# Minibinder variants against tail fiber assembly protein

The target was tail fiber assembly protein.

Target sequence: MIFYNAQTNGFYISEFNDIPADAVEITNECYAQLLQKQSAGLVIQPDKNGHPVAIEYVLTADEIIASNKLEQQQLINAANKKISILQDVIDLGMIESNEAEQLKQWKTYRILLTRVDTSVINVTFPEKPE

Starting binder sequence: SNNMTTEEIIDTILEEAEKTFKRYAKLKKEAKIRIAKQFLKNQLPIMSKIDDKDLKKFFYLIIKFLN

Folding the sequences together gives this model.
């Protein structure tokens, strides 16, 4: 028999587990549907009666802000690497195409990246140069 | 309608874990760790009591997801 405990947010099988005193019994069909909903992107949480339900997963504002700050830093780091290579090409006289123009575009892009306000949830990053 | 055997329950957990981790594979490491912790809270009571083979596969899926 399958049980759900709201306090642990865990599923238990009476064949293997000591069942918590406040656990509720669920059917195998209910359990299978909850797992399918979880794999489809929903999250399993207790309702007010301690029964398991699948709800839409929503990132918190803090998680969105942290993700945007991380992406900003990753984009700046990638731009730094591209700029370093282009600068080496120029410094060694190994220009084969438009590397001087590319360097200007990547430096401009890096400046625009530093100006993105990642303290808010709705951010738009500048497009990468070609 | 279906009385799932214990083995079928374990196979379902492993299948749905793999689908969940594929769905979230593109998230940042911090969000992936939180998802893995939530999945562990849900399923670890059952998975902690299973055969070594299935337990090894379970942890392999988690390690792969977090890398």
């Amino acid at each position: 028999m399958i049980f759900y405990n709201a306090q642990t947010n865990g599923f238990y099988i009476s064949e293997f587990n000591d069942i918590p005193a406040d656990a509720v019994e669920i059917t195998n069909e209910c359990y299978a549907q909850l797992l399918q909903k979880q794999s489809a992107g929903l999250v399993i949480q207790p309702d007010k009666n301690g029964h398991p339900v699948a709800i839409e997963y929503v990132l918190t504002a803090d998680e969105i802000i942290a993700s945007n700050k991380l992406e900003q830093q990753q984009l700046i780091n990638a731009a730094n690497k591209k700029i370093s290579i282009l600068q080496d090409v120029i410094d060694l006289g190994m220009i084969e195409s438009n590397e001087a123009e590319q360097l200007k575009q990547w430096k401009t892009y890096r400046i625009l990246l530093t100006r993105v306000d990642t303290s808010v949830i709705n951010v738009t990053f500048p497009e990468k140069p070609e | 309608s279906n009385n799932m055997t214990t083995e079928e329950i374990i196979d379902t957990i492993l299948e749905e874990a793999e689908k969940t981790f594929k769905r979230y594979a593109k998230l940042k490491k911090e969000a992936k760790i939180r998802i893995a912790k939530q999945f562990l809270k849900n399923q670890l009571p059952i998975m902690s009591k299973i055969d070594d083979k299935d337990l090894k596969k379970f942890f392999y899926l988690i390690i792969k997801f977090l890398n």

All structures and outcomes were computed rather than measured, with each effect judged by comparing predicted interfaces.

1. Lys41→Leu left predicted affinity about the same. In the binder's second helix, lysine had only grazed target Thr8, Asn9 and Gly10, and leucine did likewise, so the more hydrophobic side chain probably found little to bury itself against. Binder Pro45 picked up a contact with target Phe11, but the starting design remained the running best.

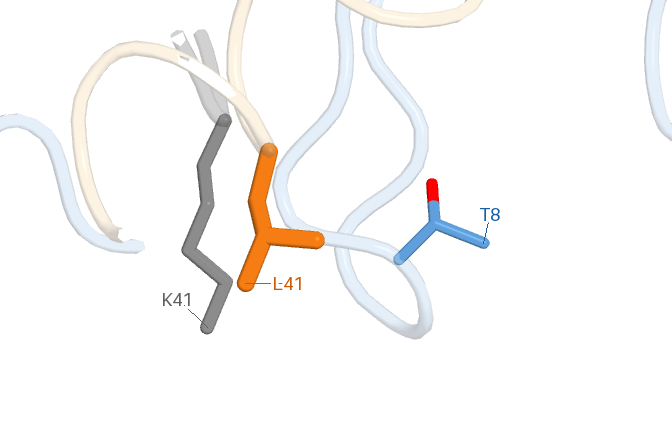
Lys41→Leu beside target Thr8, with the old side chain in gray, the new one in orange and the target in blue. These views use one predicted model apiece and draw its polar contacts as dashes; only those that persist from model to model count as bonds in the text.

2. Arg34→Val ranked level with the running best and was not kept. This second-helix arginine had formed a hydrogen bond to target Tyr57 and a salt bridge with target Glu63, whereas valine simply rested against Tyr57. Elsewhere, binder Ile50 gained packing with target Phe16, while binder Thr12 and Glu16 lost theirs with target Leu35 and Ser39, respectively. The gains and losses may have cancelled.

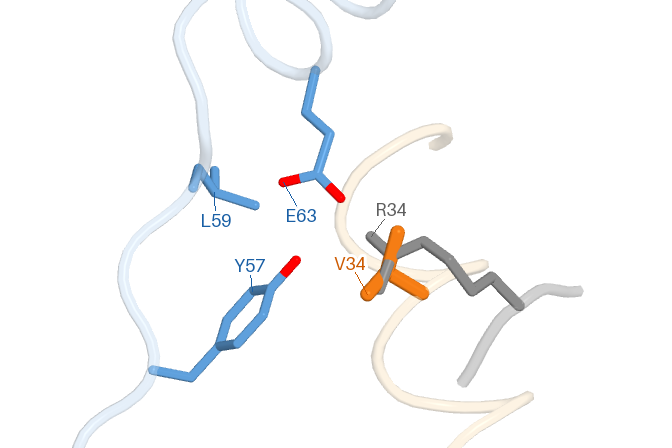
Arg34→Val with target Tyr57, Leu59 and Glu63.

3. Pro45→Phe made no appreciable difference to predicted binding. Proline, in the second helix, lay against target Tyr12, and the phenyl ring reached target Thr8 and Gly10 as well. The backbone hydrogen bond to target Asn17 was present with either residue. The wider contact apparently added little, and proline stayed.

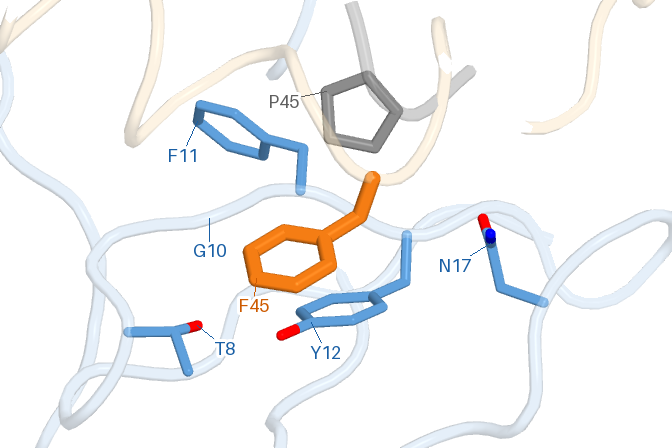
Pro45→Phe among target Thr8, Gly10, Phe11, Tyr12 and Asn17.

4. Met4→Leu was expected neither to help nor to hurt. Both residues leaned on target Asn28 from the binder's N-terminal loop, and the leucine variant added a backbone hydrogen bond to it. A bond made by a flexible end, in competition with water, may be worth little. Methionine was retained.

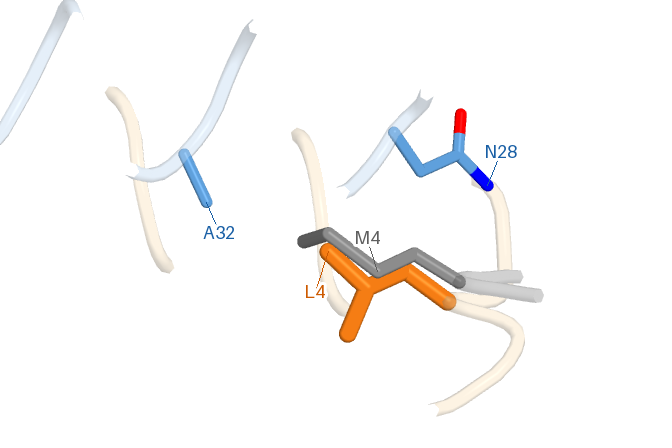
Met4→Leu near target Asn28 and Ala32.

5. With Thr12→Leu, predicted affinity rose. Threonine, in the binder's first helix, had touched only target Leu35, while leucine spread across Tyr31, Ala32 and Leu35 on one face of a target helix. A longer, wholly nonpolar side chain probably covered this hydrophobic patch better than a short one bearing a hydroxyl. This variant became the running best.

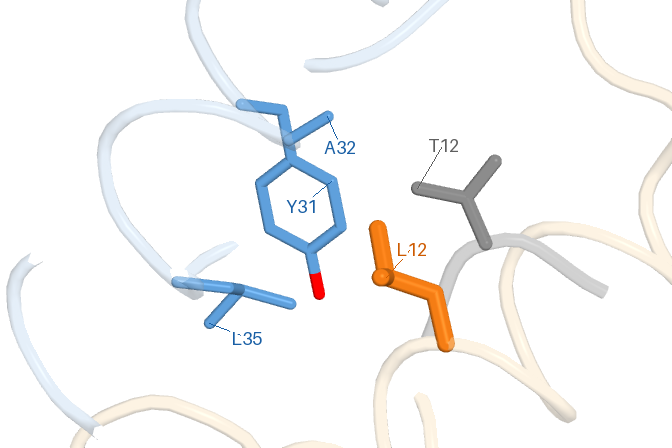
Thr12→Leu facing target Tyr31, Ala32 and Leu35.

6. Ser1→Asn ranked about the same as the new running best and was set aside. At the binder's N-terminus, serine and asparagine each only brushed target Glu29. Exchanging one small polar residue for another created no firm interaction there.

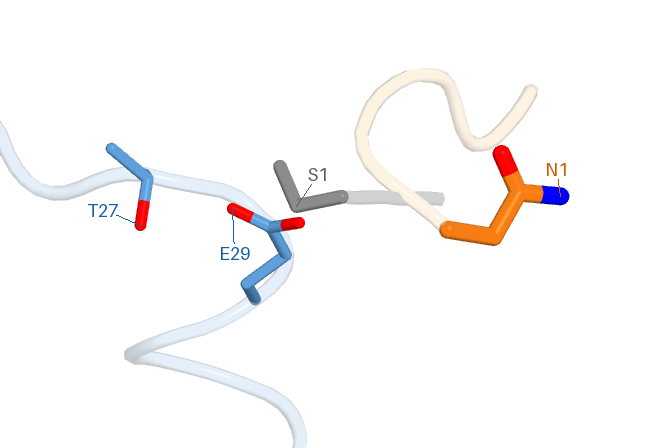
Ser1→Asn with target Thr27 and Glu29.

7. Predicted affinity held steady with Ser1→Lys. A positive charge could in principle have paired with target Glu29, which serine had skirted, but lysine settled into no lasting contact with the target. The chain end was perhaps too mobile to hold a salt bridge, and Ser1 stayed.

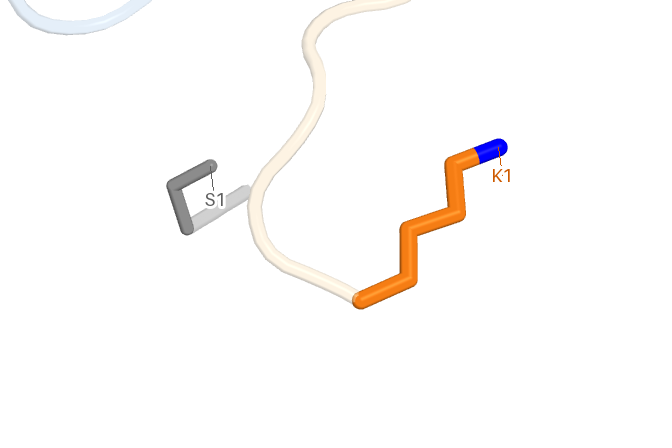
Ser1→Lys, with the old binder laid onto the new pose and no target residue close enough to draw.

8. Leu12→Glu weakened predicted binding. Glutamate kept the contact with target Leu35 but gave up those with Tyr31 and Ala32, and a new hydrogen bond from binder Asn42 to target Asn9 did not make up the difference. A carboxylate is costly to pull out of water, which likely made it a poor match for this nonpolar surface. The running best kept Leu12.

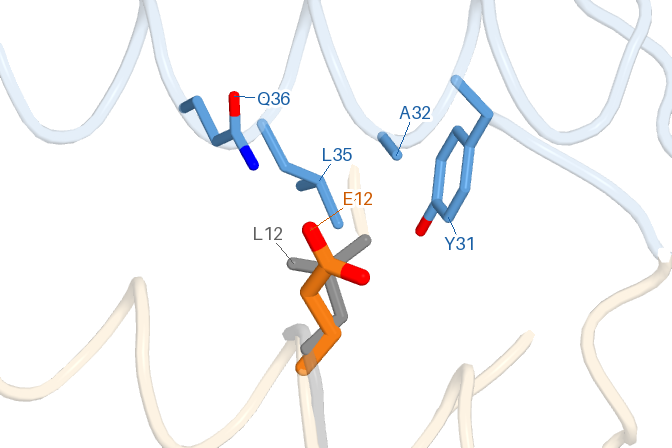
Leu12→Glu beside target Tyr31, Ala32, Leu35 and Gln36.

9. Leu12→Val ranked worse than the running best and was dropped. Valine is hydrophobic, yet like the similarly shaped threonine it reached target Leu35 and missed Tyr31 and Ala32. Taken with the glutamate variant, this suggested that the position needed both reach and nonpolar character. Leucine's greater preference for helices may also have favored it over valine.

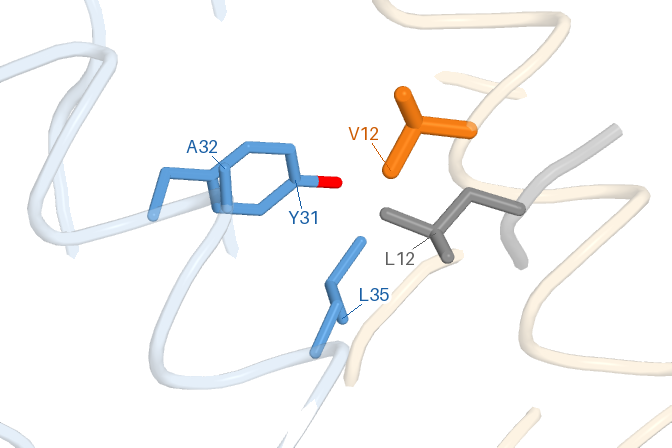
Leu12→Val opposite target Tyr31, Ala32 and Leu35.

10. Ile10→Val had little effect on predicted affinity. In the running best, this first-helix isoleucine lay against target Phe16, whereas valine, shorter by a carbon, had no consistent partner on the target. That contact seemed dispensable, perhaps because other binder residues also met Phe16. The mutation was not carried forward.

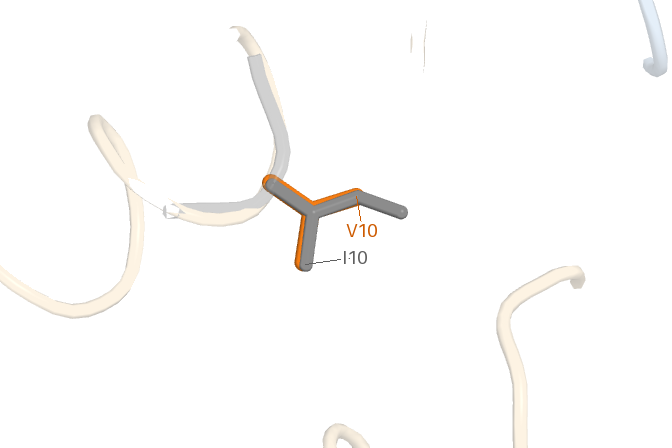
Ile10→Val, with the old binder superimposed on the new pose and no target residue near enough to show.

11. Lys28→Gly increased predicted affinity. Lysine, in the loop between the binder's helices, had made no stable contact with the target. Glycine formed a backbone hydrogen bond to target Ser67, and binder Arg34 gained one to the backbone of target Val58. Glycine allows backbone angles that other residues disfavor, which may have let the loop settle against the target. The mutation joined Leu12 in the running best.

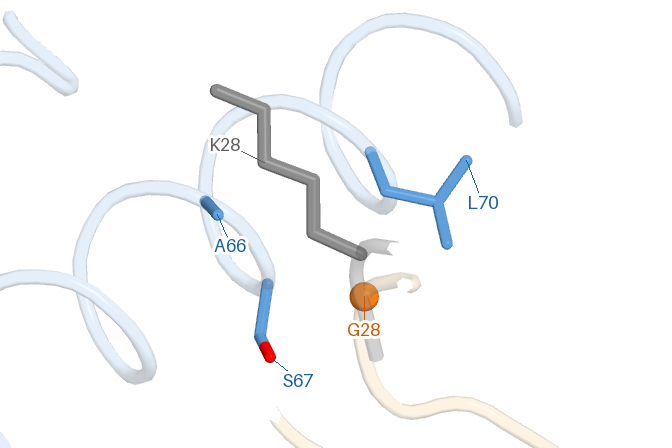
Lys28→Gly near target Ala66, Ser67 and Leu70.

12. With Gln43→Asn, predicted affinity fell sharply. Glutamine, in the second helix, had made a hydrogen bond to target Tyr31, while asparagine came only into marginal contact with target Tyr31, Leu35 and Gln38. The two residues carry the same amide, so the loss of a methylene probably left it too far away to bond. Gln43 was retained.

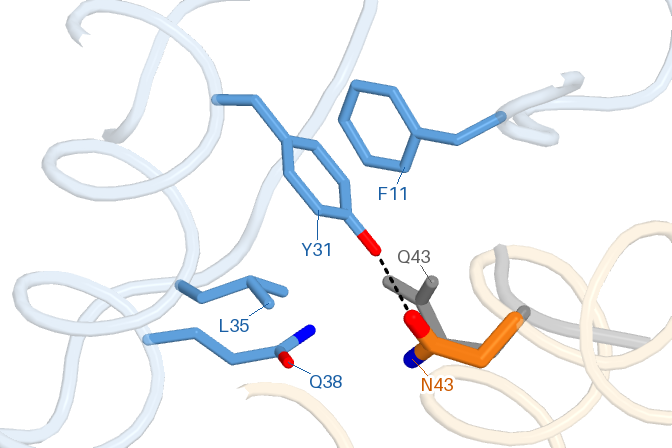
Gln43→Asn among target Phe11, Tyr31, Leu35 and Gln38.

13. Phe39→Tyr ranked on a par with the running best and was not adopted. Either ring sat against target Gln38 from the second helix, and the added hydroxyl made no hydrogen bond to the target. Binder Asn42 lost its hydrogen bond to that same glutamine, while binder Thr6 gained a contact with target Ile13, with no evident net effect.

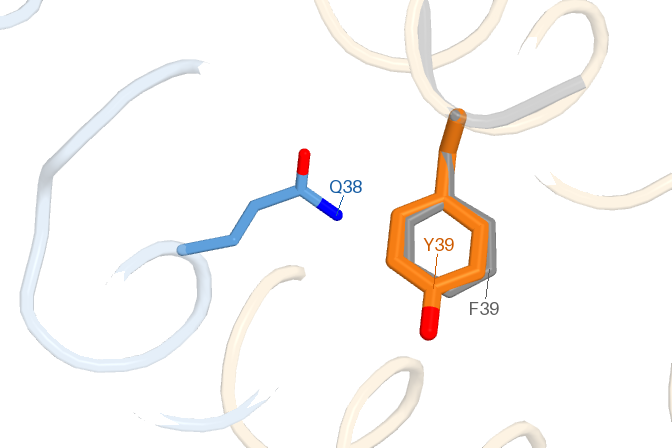
Phe39→Tyr next to target Gln38.

14. Gln43→Gly ranked far worse, leaving the running best unchanged. No reliable placement was predicted for this variant, so its contacts could not be interpreted. Removing the side chain necessarily removed the amide that had bonded to target Tyr31, a plausible cause, and glycine may also have loosened the second helix.

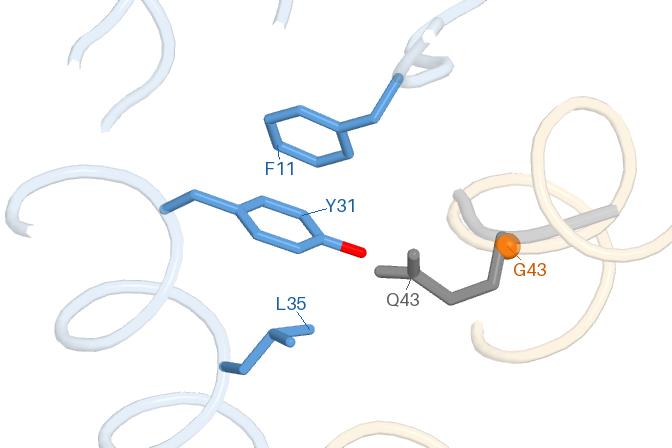
Gln43→Gly with target Phe11, Tyr31 and Leu35.

15. Asn2→Ser left predicted binding essentially as it was. Asparagine, in the N-terminal loop, had been at the fringe of target Asn28, and serine made no persistent contact, so there was presumably little to lose. Binder Ile10 came against target Phe16 in this variant, without noticeable benefit. Asn2 stayed.

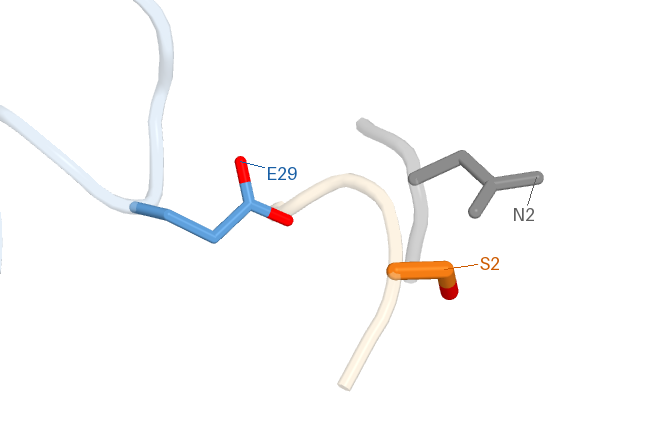
Asn2→Ser near target Glu29.

16. Lys49→Ser was expected to be neutral and was not kept. Serine preserved the contact that lysine had made with target Phe16 from the end of the second helix, and added a hydrogen bond to target Asn17. Binder Ile50 also gained packing with Phe16, but binder Leu12 lost its contact with target Tyr31, which may have offset the gains.

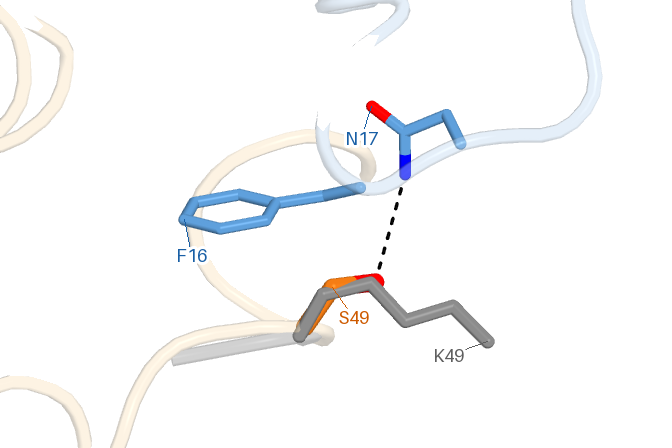
Lys49→Ser beside target Phe16 and Asn17.

17. Gln43→Met made predicted binding much weaker. Methionine nestled against target Phe11, Tyr31 and Leu35 but lacked glutamine's hydrogen bond to Tyr31. Binder Leu12 also lost its packing with Tyr31, and binder Asn42 its hydrogen bond to target Gln38. Since asparagine and glycine had fared badly too, the site appeared to need a polar group held at glutamine's length. Gln43 remained in the running best.

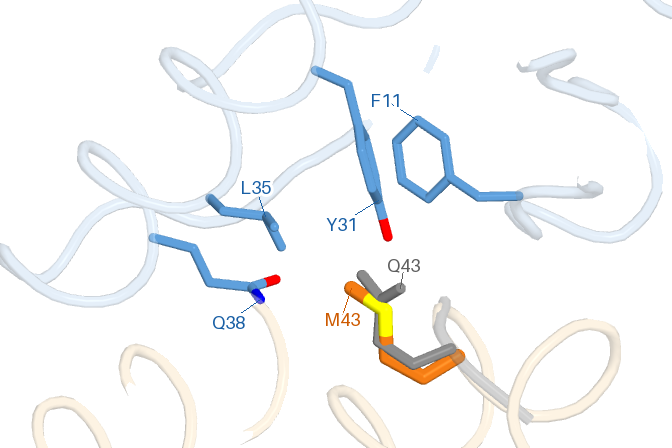
Gln43→Met amid target Phe11, Tyr31, Leu35 and Gln38.

18. Ile50→Val ranked better and became the running best. In the loop just after the second helix, both residues made only glancing contact with target Phe16. Binder Ile10 gained packing against that ring, but it had done so in the Asn2→Ser variant without benefit, so the contacts did not clearly explain the result.

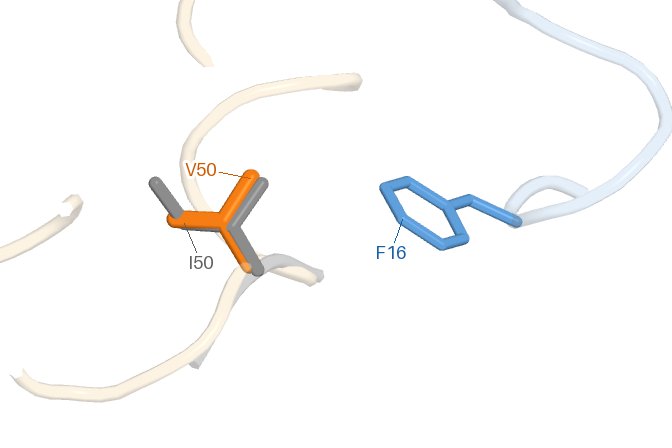
Ile50→Val next to target Phe16.

The best design overall carried Thr12→Leu/Lys28→Gly/Ile50→Val. It ranked far better than the starting design, and its interface was predicted with confidence.

Final binder sequence: SNNMTTEEIIDLILEEAEKTFKRYAKLGKEAKIRIAKQFLKNQLPIMSKVDDKDLKKFFYLIIKFLN

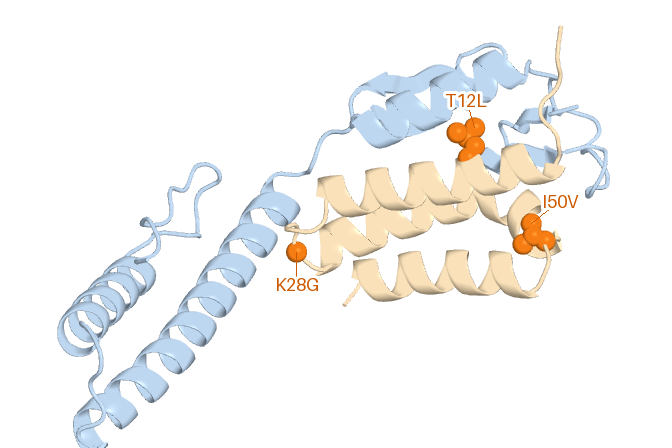
The whole final complex, with the target in pale blue, the binder in pale orange and the side chains that differ from the start as orange spheres.

Against this target, the predictions favored above all a good fit around target Tyr31. Binder position 43 called for glutamine, which hydrogen-bonded to that tyrosine, and position 12 for a nonpolar side chain with leucine's reach, spanning target Tyr31, Ala32 and Leu35. They also favored glycine at binder position 28, whose backbone bonded to target Ser67, and valine at position 50, for reasons that remained unclear.

The rest of the modelled interface mixed backbone hydrogen bonds with packing against aromatic rings. Binder Asn42 bonded to the backbone of target Asn9 and Phe11, binder Arg23 and Tyr24 to the target backbone from Ser39 to Gly41, and binder Ile46 covered target Phe11, Tyr12, Ile13 and Phe16. These positions were never mutated, so their side-chain preferences went untested.

The predictions argued most strongly against shortening or removing the side chain of binder Gln43 or replacing it with hydrophobic methionine, and also against an acidic or short, branched residue at position 12. They gave little reward for the mutations tried at the binder's N-terminus or at positions 10, 34, 39, 41, 45 and 49, even where these added a contact.